The target is a metallophosphoesterase family protein from Metamycoplasmataceae.

Target sequence: MSKKTTILVMSDTHGNNEIIDYLINNIEHDYSVIAGDFETNDSFILNHINYIVRGNNDWDSSFADDLDFEIDGIKFHLEHGHLTGNYFQLDNYEYMHKKLIKSKCDIFIHGHTHIPKIFEYEEGIVINPGSTTFPRGGSNCSYAIITINKDKSVECNIYDIKK

Starting minibinder sequence: MTALEYMRQFLTDEEWARIDRGVLQRLYDEGVDELRRGTVTKEKMRERVREEFPDFSDVERFWIAHAILNGIPEYARENGLRPQ

Computed backbone of the complex, before any changes:
């Protein structure tokens, strides 16, 4: 049985600290990520989340606009999306392919659109977990899990948050 | 592009059909005035939208307030957004 690393990914929580606390305490994970627009104090987020970027609604936060990190040899690029492109561009397969390549990372995580999405390419993956709180595009409130297997294969899944 | 046309980009067709555009324009104008005085906040605008759009859901009202504030170019730039 291979050992694997799980990464809990959320975004666009918009002041819903209760949902952050719920996900952290009830979804098994080794690491946690928030792709911005948390709209809460920095100390709360720092105490709950490992990898953090600010969104457009977090302008007064001290966290960075983007972050590169590595887990199990997999390279991640994290940014909210508001500085990446407009809502149409963020949902465009070819546009985001170019962004992934430019990042020189294997996985590009963003939010901003409030619409969950996984784009798969030969070079890697672009993933948006959607919004835990204020979904768009007919989606539900959601989060994502990224799993890194011992052989370095990666699985990404979007999960709905039940009412 | 007019303020209403710019705000439209953040809203669904269903929301737009239901929104009183006179109310939307008035809240936008209030937001502009408050920005010039240095008193605009997202919390104030969200509260005003709750008062003015009581028949909308919390999700819908969030996006109405978002459209108003980010329809103001100076506000959008000061809060790290790029103009469309």
């Amino acid at each position: 049985m291979s050992k694997k690393t799980t990464i809990l990914v959320m975004s666009d929580t918009h002041g819903n600290n209760e949902i952050i606390d719920y996900l952290i305490n009830n979804i098994e994970h080794d690491y946690s990520v928030i792709a911005g627009d948390f709209e809460t104090n920095d100390s709360f987020i720092l105490n709950h989340i490992n990898y953090i970027v600010r969104g457009n609604n977090d302008w007064d936060s001290s966290f960075a606009d983007d972050l590169d990190f590595e887990i199990d040899g997999i390279k991640f690029h994290l940014e909210h999306g508001h500085l990446t492109g407009n809502y149409f561009q963020l949902d465009n397969y070819e546009y985001m392919h170019k962004k992934l390549i430019k990042s020189k990372c294997d996985i590009f995580i963003h939010g901003h659109t409030h619409i969950p999405k996984i784009f798969e390419y030969e070079e890697g993956i672009v993933i948006n977990p959607g919004s835990t709180t204020f979904p768009r595009g007919g989606s539900n409130c959601s989060y994502a899990i990224i799993t890194i297997n011992k052989d370095k294969s990666v699985e990404c899944n979007i999960y709905d948050i039940k009412k | 592009m007019t303020a209403l046309e710019y705000m439209r980009q953040f809203l669904t067709d269903e929301e737009w059909a239901r929104i009183d555009r006179g109310v939307l324009q008035r809240l936008y104008d209030e937001g502009v005035d408050e920005l010039r005085r240095g008193t605009v906040t997202k919390e104030k605008m969200r509260e005003r939208v709750r008062e003015e759009f009581p028949d909308f859901s919390d999700v819908e009202r969030f996006w109405i307030a978002h459209a108003i504030l980010n329809g103001i170019p100076e506000y959008a730039r000061e809060n790290g957004l790029r103009p469309q």

Every structure and binding outcome described here comes from prediction, and none has been measured.

The first variant carries W63->E in helix 5 of the binder, and computed binding goes down sharply. The tryptophan lies against target H114 and R136, whereas with glutamate the binder has no reliable placement. Although a carboxylate could in principle pair with arginine, this site seems to need a broad ring against its flat side chains. The starting design remains the parent sequence.

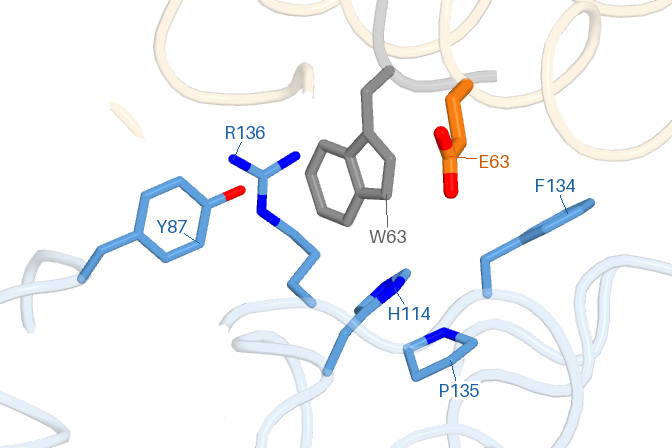
W63->E near target Y87, H114, F134 and R136, with the old side chain in gray, the new one in orange and target residues in blue. Each close-up shows one of several predicted models, with close polar atoms joined by dashes; the description keeps to bonds found in a majority of the models.

The neighboring mutation F62->L is expected to reduce affinity greatly. Binder F62 nestles against target H14, H114 and F134, and the leucine variant cannot be positioned with confidence. Leucine is still hydrophobic, so the loss suggests that this cluster of rings favors the size and flat face of phenylalanine.

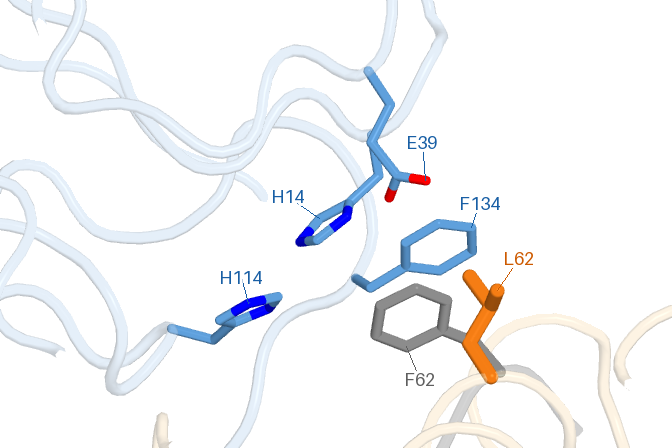
F62->L laid onto the parent pose, with target H14, E39, H114 and F134.

With E15->Q in helix 2, predicted binding is reduced. The glutamate forms a salt bridge with target R136, and without it the binding arrangement becomes uncertain. Glutamine has nearly the same shape but is neutral, which points to the negative charge as the useful feature.

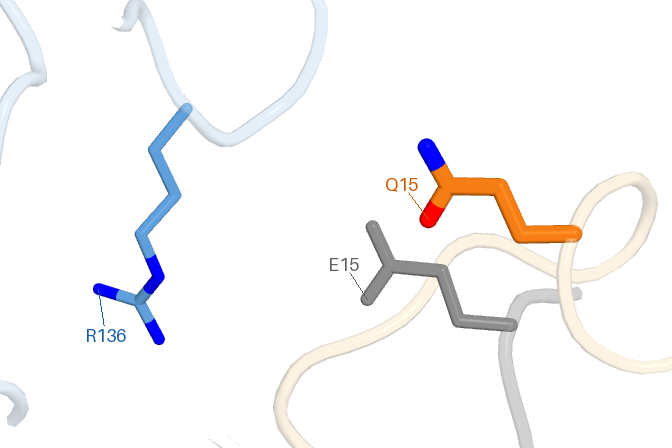
E15->Q beside target R136.

Combining F62->L with the loop mutation R82->L puts the variant far behind in the prediction. Binder R82 has no lasting contact with the target, while F62 meets the target's ring cluster, and no well-defined complex emerges once both change. F62->L was damaging enough alone to account for this, so little can be learned about position 82.

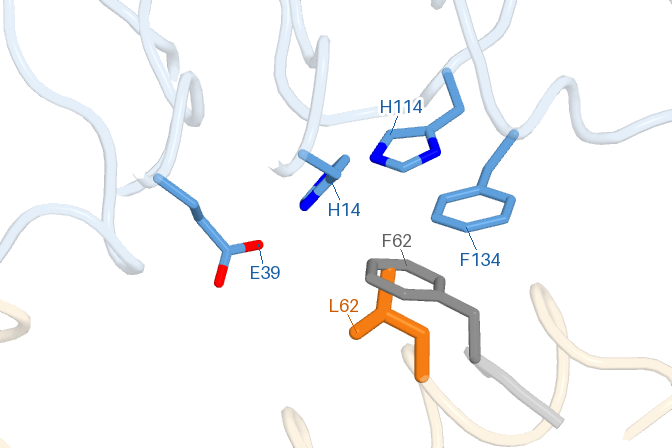
F62->L among target H14, E39, H114 and F134.

The next variant pairs K42->E in helix 4 with L81->S in a loop, and computed binding falls steeply. Binder K42 lies along target E39, forms a salt bridge with it and donates a hydrogen bond to the backbone of target N57, while binder L81 touches target N56. The variant's placement is unresolved. Glutamate would face a like charge and serine would offer less surface, so either mutation could contribute.

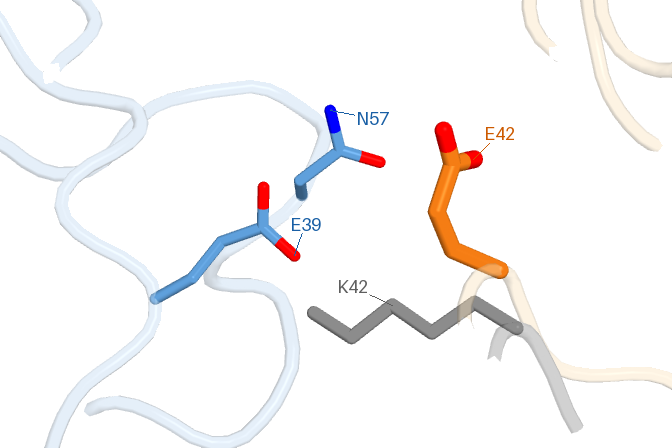
K42->E beside target E39 and N57.

Together, V59->M and F62->N in helix 5 are expected to reduce affinity substantially. Both original residues contact target F134, with F62 also reaching target H14 and H114, and the variant has no dependable binding mode. Replacing the ring with a small polar amide is a likely cause, although the effect of methionine cannot be separated.

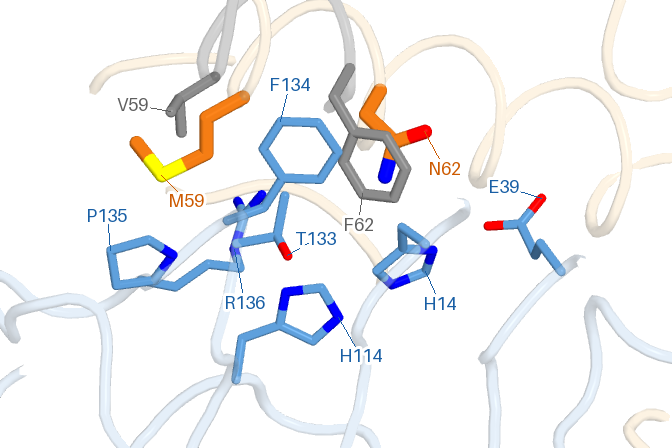
V59->M and F62->N near target H14, H114, F134 and R136.

With S57->T in a loop and V59->T in the adjoining helix 5, predicted binding is improved. Binder position 57 makes no persistent target contact before or after, and T59 rests against target F134 as valine did. Threonine keeps valine's branched shape while adding a hydroxyl, which may suit a position near the start of a helix. The contacts do not explain the gain or show which mutation supplies it. This variant becomes the parent sequence.

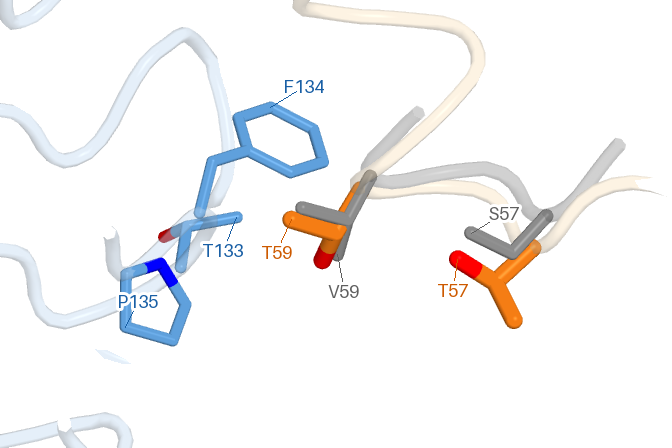
S57->T and V59->T with target T133, F134 and P135.

A variant bearing W63->R and L81->S comes out far behind this parent sequence in the prediction. It gives up the tryptophan that meets target H114 and R136 and the leucine that meets target N56, and its position on the target is uncertain. Repulsion between the new arginine and target R136 is plausible, but the shortened loop residue may also matter.

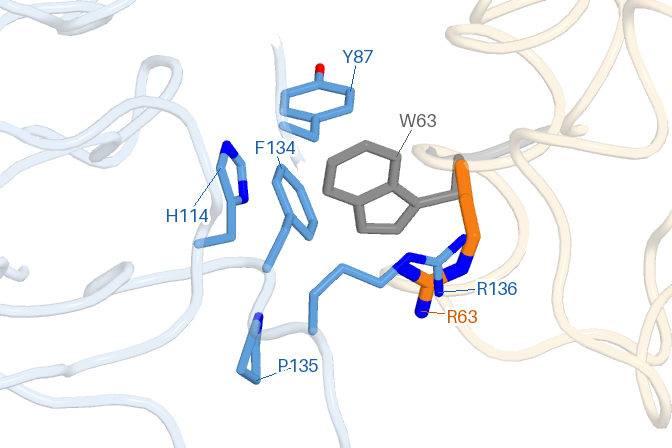
W63->R laid onto the parent pose, with target Y87, H114, F134 and R136.

When F10->Y in helix 1 accompanies L11->I in the following loop, computed binding goes down. Tyrosine preserves both the ring contact with target Y87 and the hydrogen bond from the binder backbone to target R136. Isoleucine, like leucine, only grazes that arginine. These similar contacts leave the decline unexplained.

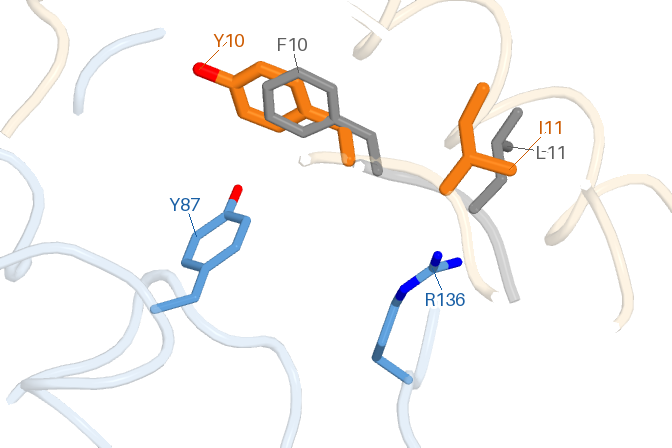
F10->Y and L11->I beside target Y87 and R136.

The pair E15->L and H66->F greatly reduces predicted binding. In the parent sequence, E15 pairs with target R136, and H66 in helix 5 forms a hydrogen bond with target Y87. Neither nonpolar replacement can supply such an interaction, which may be why the model finds no convincing complex.

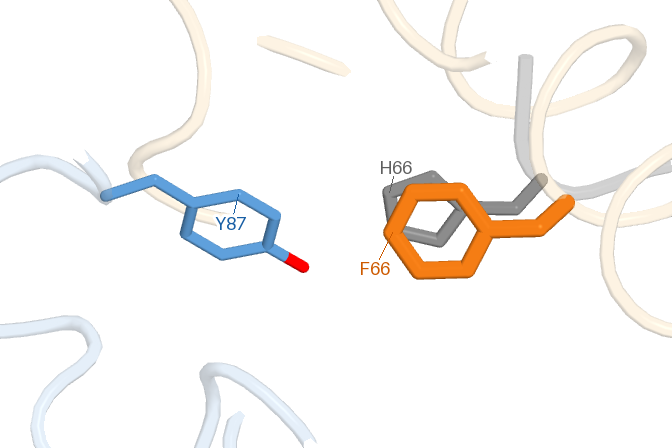
H66->F beside target Y87.

Introducing two methionines, E15->M and F62->M, is expected to reduce affinity by a wide margin. The binder loses the charge facing target R136 and the ring facing target H14, H114 and F134, and it no longer docks reliably. A neutral, flexible chain appears to be a poor substitute, though the two losses cannot be weighed separately.

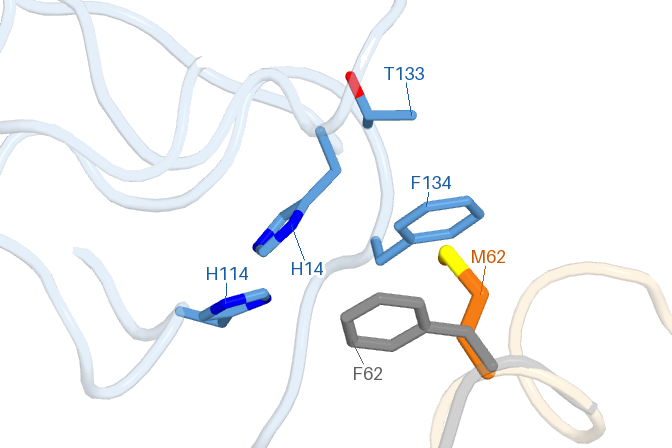
F62->M laid onto the parent pose, with target H14, H114, T133 and F134.

The single mutation P73->T in helix 5 is expected to enhance affinity greatly. Proline has no sustained target contact, whereas threonine forms a hydrogen bond with target W59. The binder also shifts: its V40 and K42 now lie against W59, and its Q9 forms a hydrogen bond to the backbone of target Y87. In exchange, binder K42 loses its packing against target E39, binder T59 leaves target F134, and binder H66 loses its bond to target Y87.

Proline lacks the backbone NH used in helical hydrogen bonding, so its removal may let the helix adjust while the new hydroxyl engages the target. The gain probably reflects this wider rearrangement as well as the new bond. T73 joins T57 and T59 in the parent sequence.

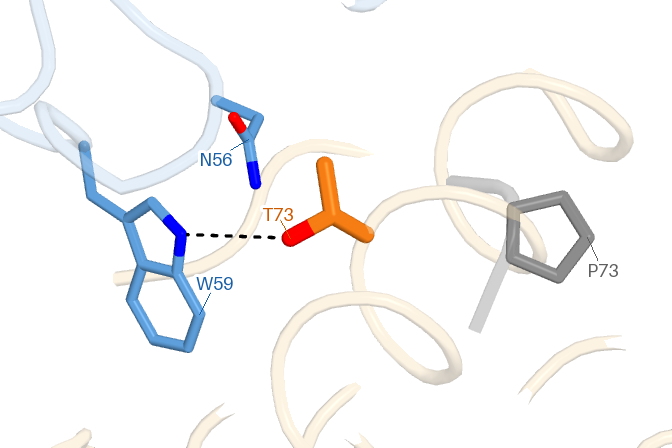
P73->T with target N56 and W59, the previous binder laid onto the new pose.

On this background, F10->W with E15->N sends computed binding sharply down. Tryptophan still touches target Y87 and also reaches target H112, but the backbone hydrogen bond from position 10 to target R136 disappears. Asparagine makes no stable contact in place of the E15 salt bridge. The added ring surface apparently cannot offset the lost bonds to the arginine.

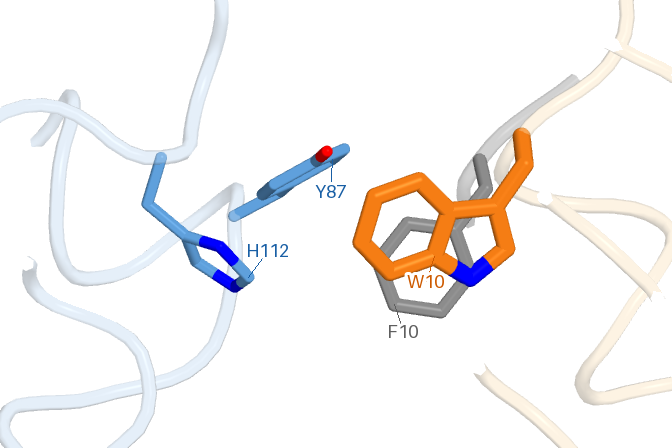
F10->W beside target Y87 and H112.

Predicted binding is much reduced for the variant with F62->S and P83->V. In the shifted parent complex, binder F62 still meets target H14, H114 and F134, and binder P83, in a loop, rests on target W59. The variant has no clear docking position. Serine would leave the ring cluster largely uncovered, and valine may disturb the loop as well.

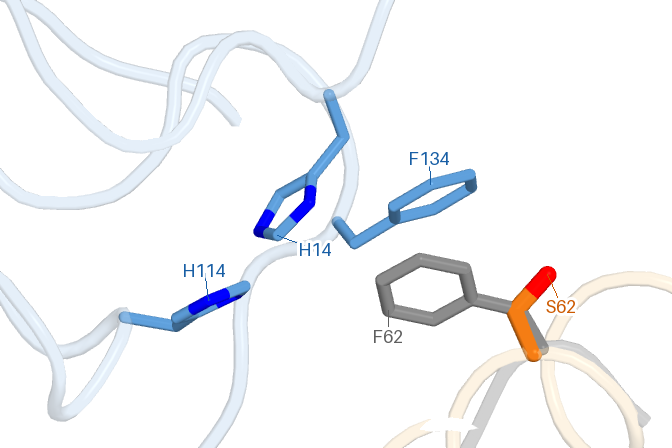
F62->S among target H14, H114 and F134.

A variant combining E15->Q with the loop mutation V40->P finishes far behind in the prediction. The original residues provide the salt bridge to target R136 and a nonpolar contact with target W59, and without them the complex is poorly defined. E15->Q was already unfavorable in the starting design, and proline may add to the cost by constraining the loop.

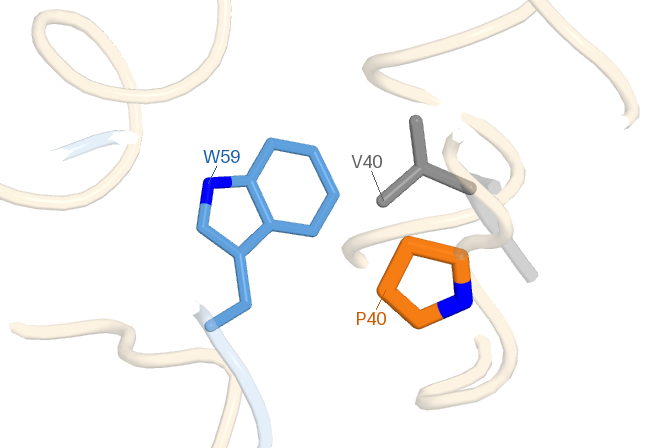
V40->P beside target W59.

With D58->P and G71->A, both in helix 5, computed binding goes up. Neither position holds a contact with the target before or after. Elsewhere, binder N70 gains a hydrogen bond to target N57 and binder T73 settles against target N56, while binder W63 loses a contact with target F134. Proline often suits the first turn of a helix, and alanine favors a helix more than glycine does, so the pair may act by steadying the binding surface. Both mutations enter the parent sequence, their separate effects unknown.

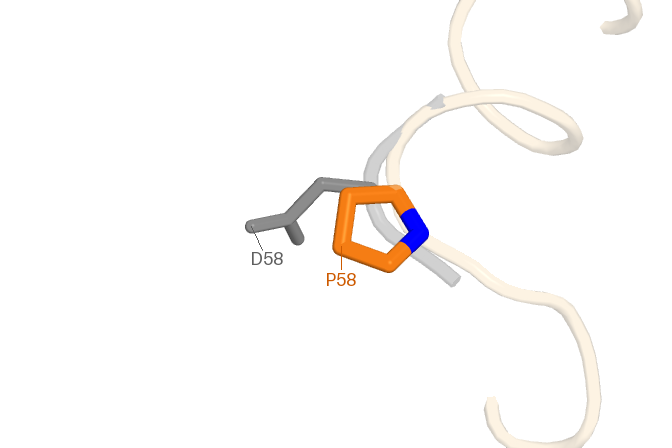
D58->P, with no target residue near enough to be drawn.

The mutation N70->M in helix 5 strongly reduces predicted binding. Asparagine forms hydrogen bonds with target N56 and N57, whereas methionine simply lies against target N56 and H112. Binder T73 also loses its packing against N56 and its bond to target W59. New contacts, from binder K42 to target N57 and from binder H66 to target Y87, do not compensate. This polar target loop seems to favor a hydrogen-bonding partner over added hydrophobic surface.

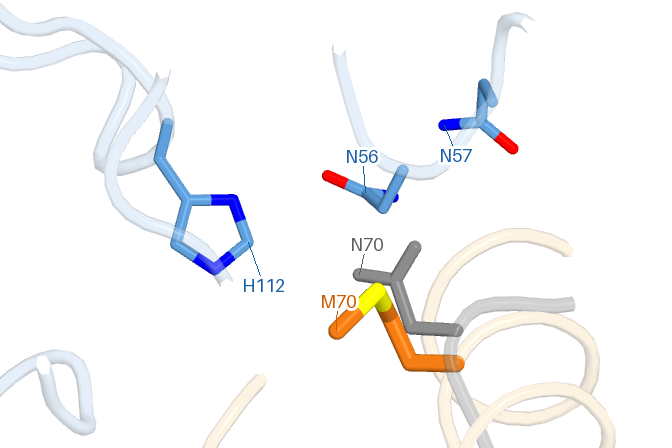
N70->M with target N56, N57 and H112.

Pairing E15->D with T73->G is expected to reduce affinity severely. Aspartate keeps the charge but does not maintain the salt bridge to target R136, probably because it is one methylene shorter. Glycine gives up threonine's hydrogen bonds to target W59 and the target N56 backbone, along with its packing against N56, and binder N70 loses its bond to target N57. Separate parts of the interface suffer, so neither mutation can be assigned the whole loss.

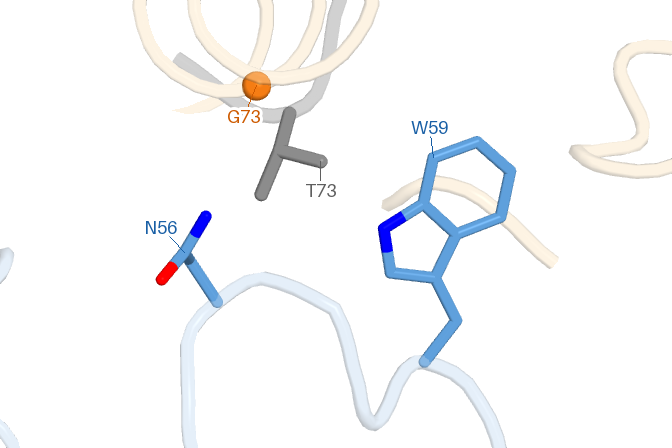
T73->G beside target N56 and W59.

The best design overall carries S57->T, D58->P, V59->T, G71->A and P73->T. It comes out far ahead of the starting design in the prediction, and its interface is modelled with confidence.

Final sequence: MTALEYMRQFLTDEEWARIDRGVLQRLYDEGVDELRRGTVTKEKMRERVREEFPDFTPTERFWIAHAILNAITEYARENGLRPQ

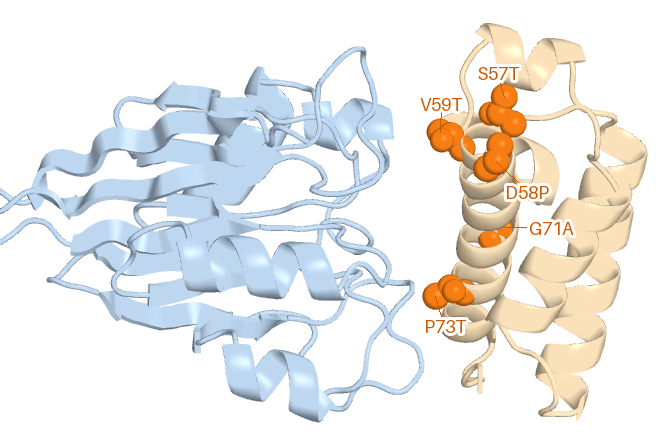
The final complex, with the target in pale blue, the binder in pale orange and the side chains that differ from the start as orange spheres.

For this target, the predictions favor a binder that combines aromatic packing with well-placed charges. Binder F62 meets target H14, H114 and F134, binder W63 covers target H114 and R136, and binder F10 lies against target Y87, whose backbone bonds to binder Q9. Target R136 appears to need an acid with the reach of E15, supported by the binder backbone at position 10. Target E39 is matched by the positive charges of binder K42 and R46.

Along the target loop containing N56, N57 and W59, the predictions favor polar side chains that can form hydrogen bonds, here binder H66, N70 and T73, with binder V40, K42, L69 and P83 gathered around the tryptophan. Helix-compatible residues away from the interface may help, with proline accepted at the start of helix 5 but disfavored at position 73. The predictions argue against removing the rings at binder positions 62 and 63, neutralizing or shortening E15, reversing the charge of K42, and trading away the hydrogen bonds at positions 70 and 73, although several of these changes were seen only in pairs.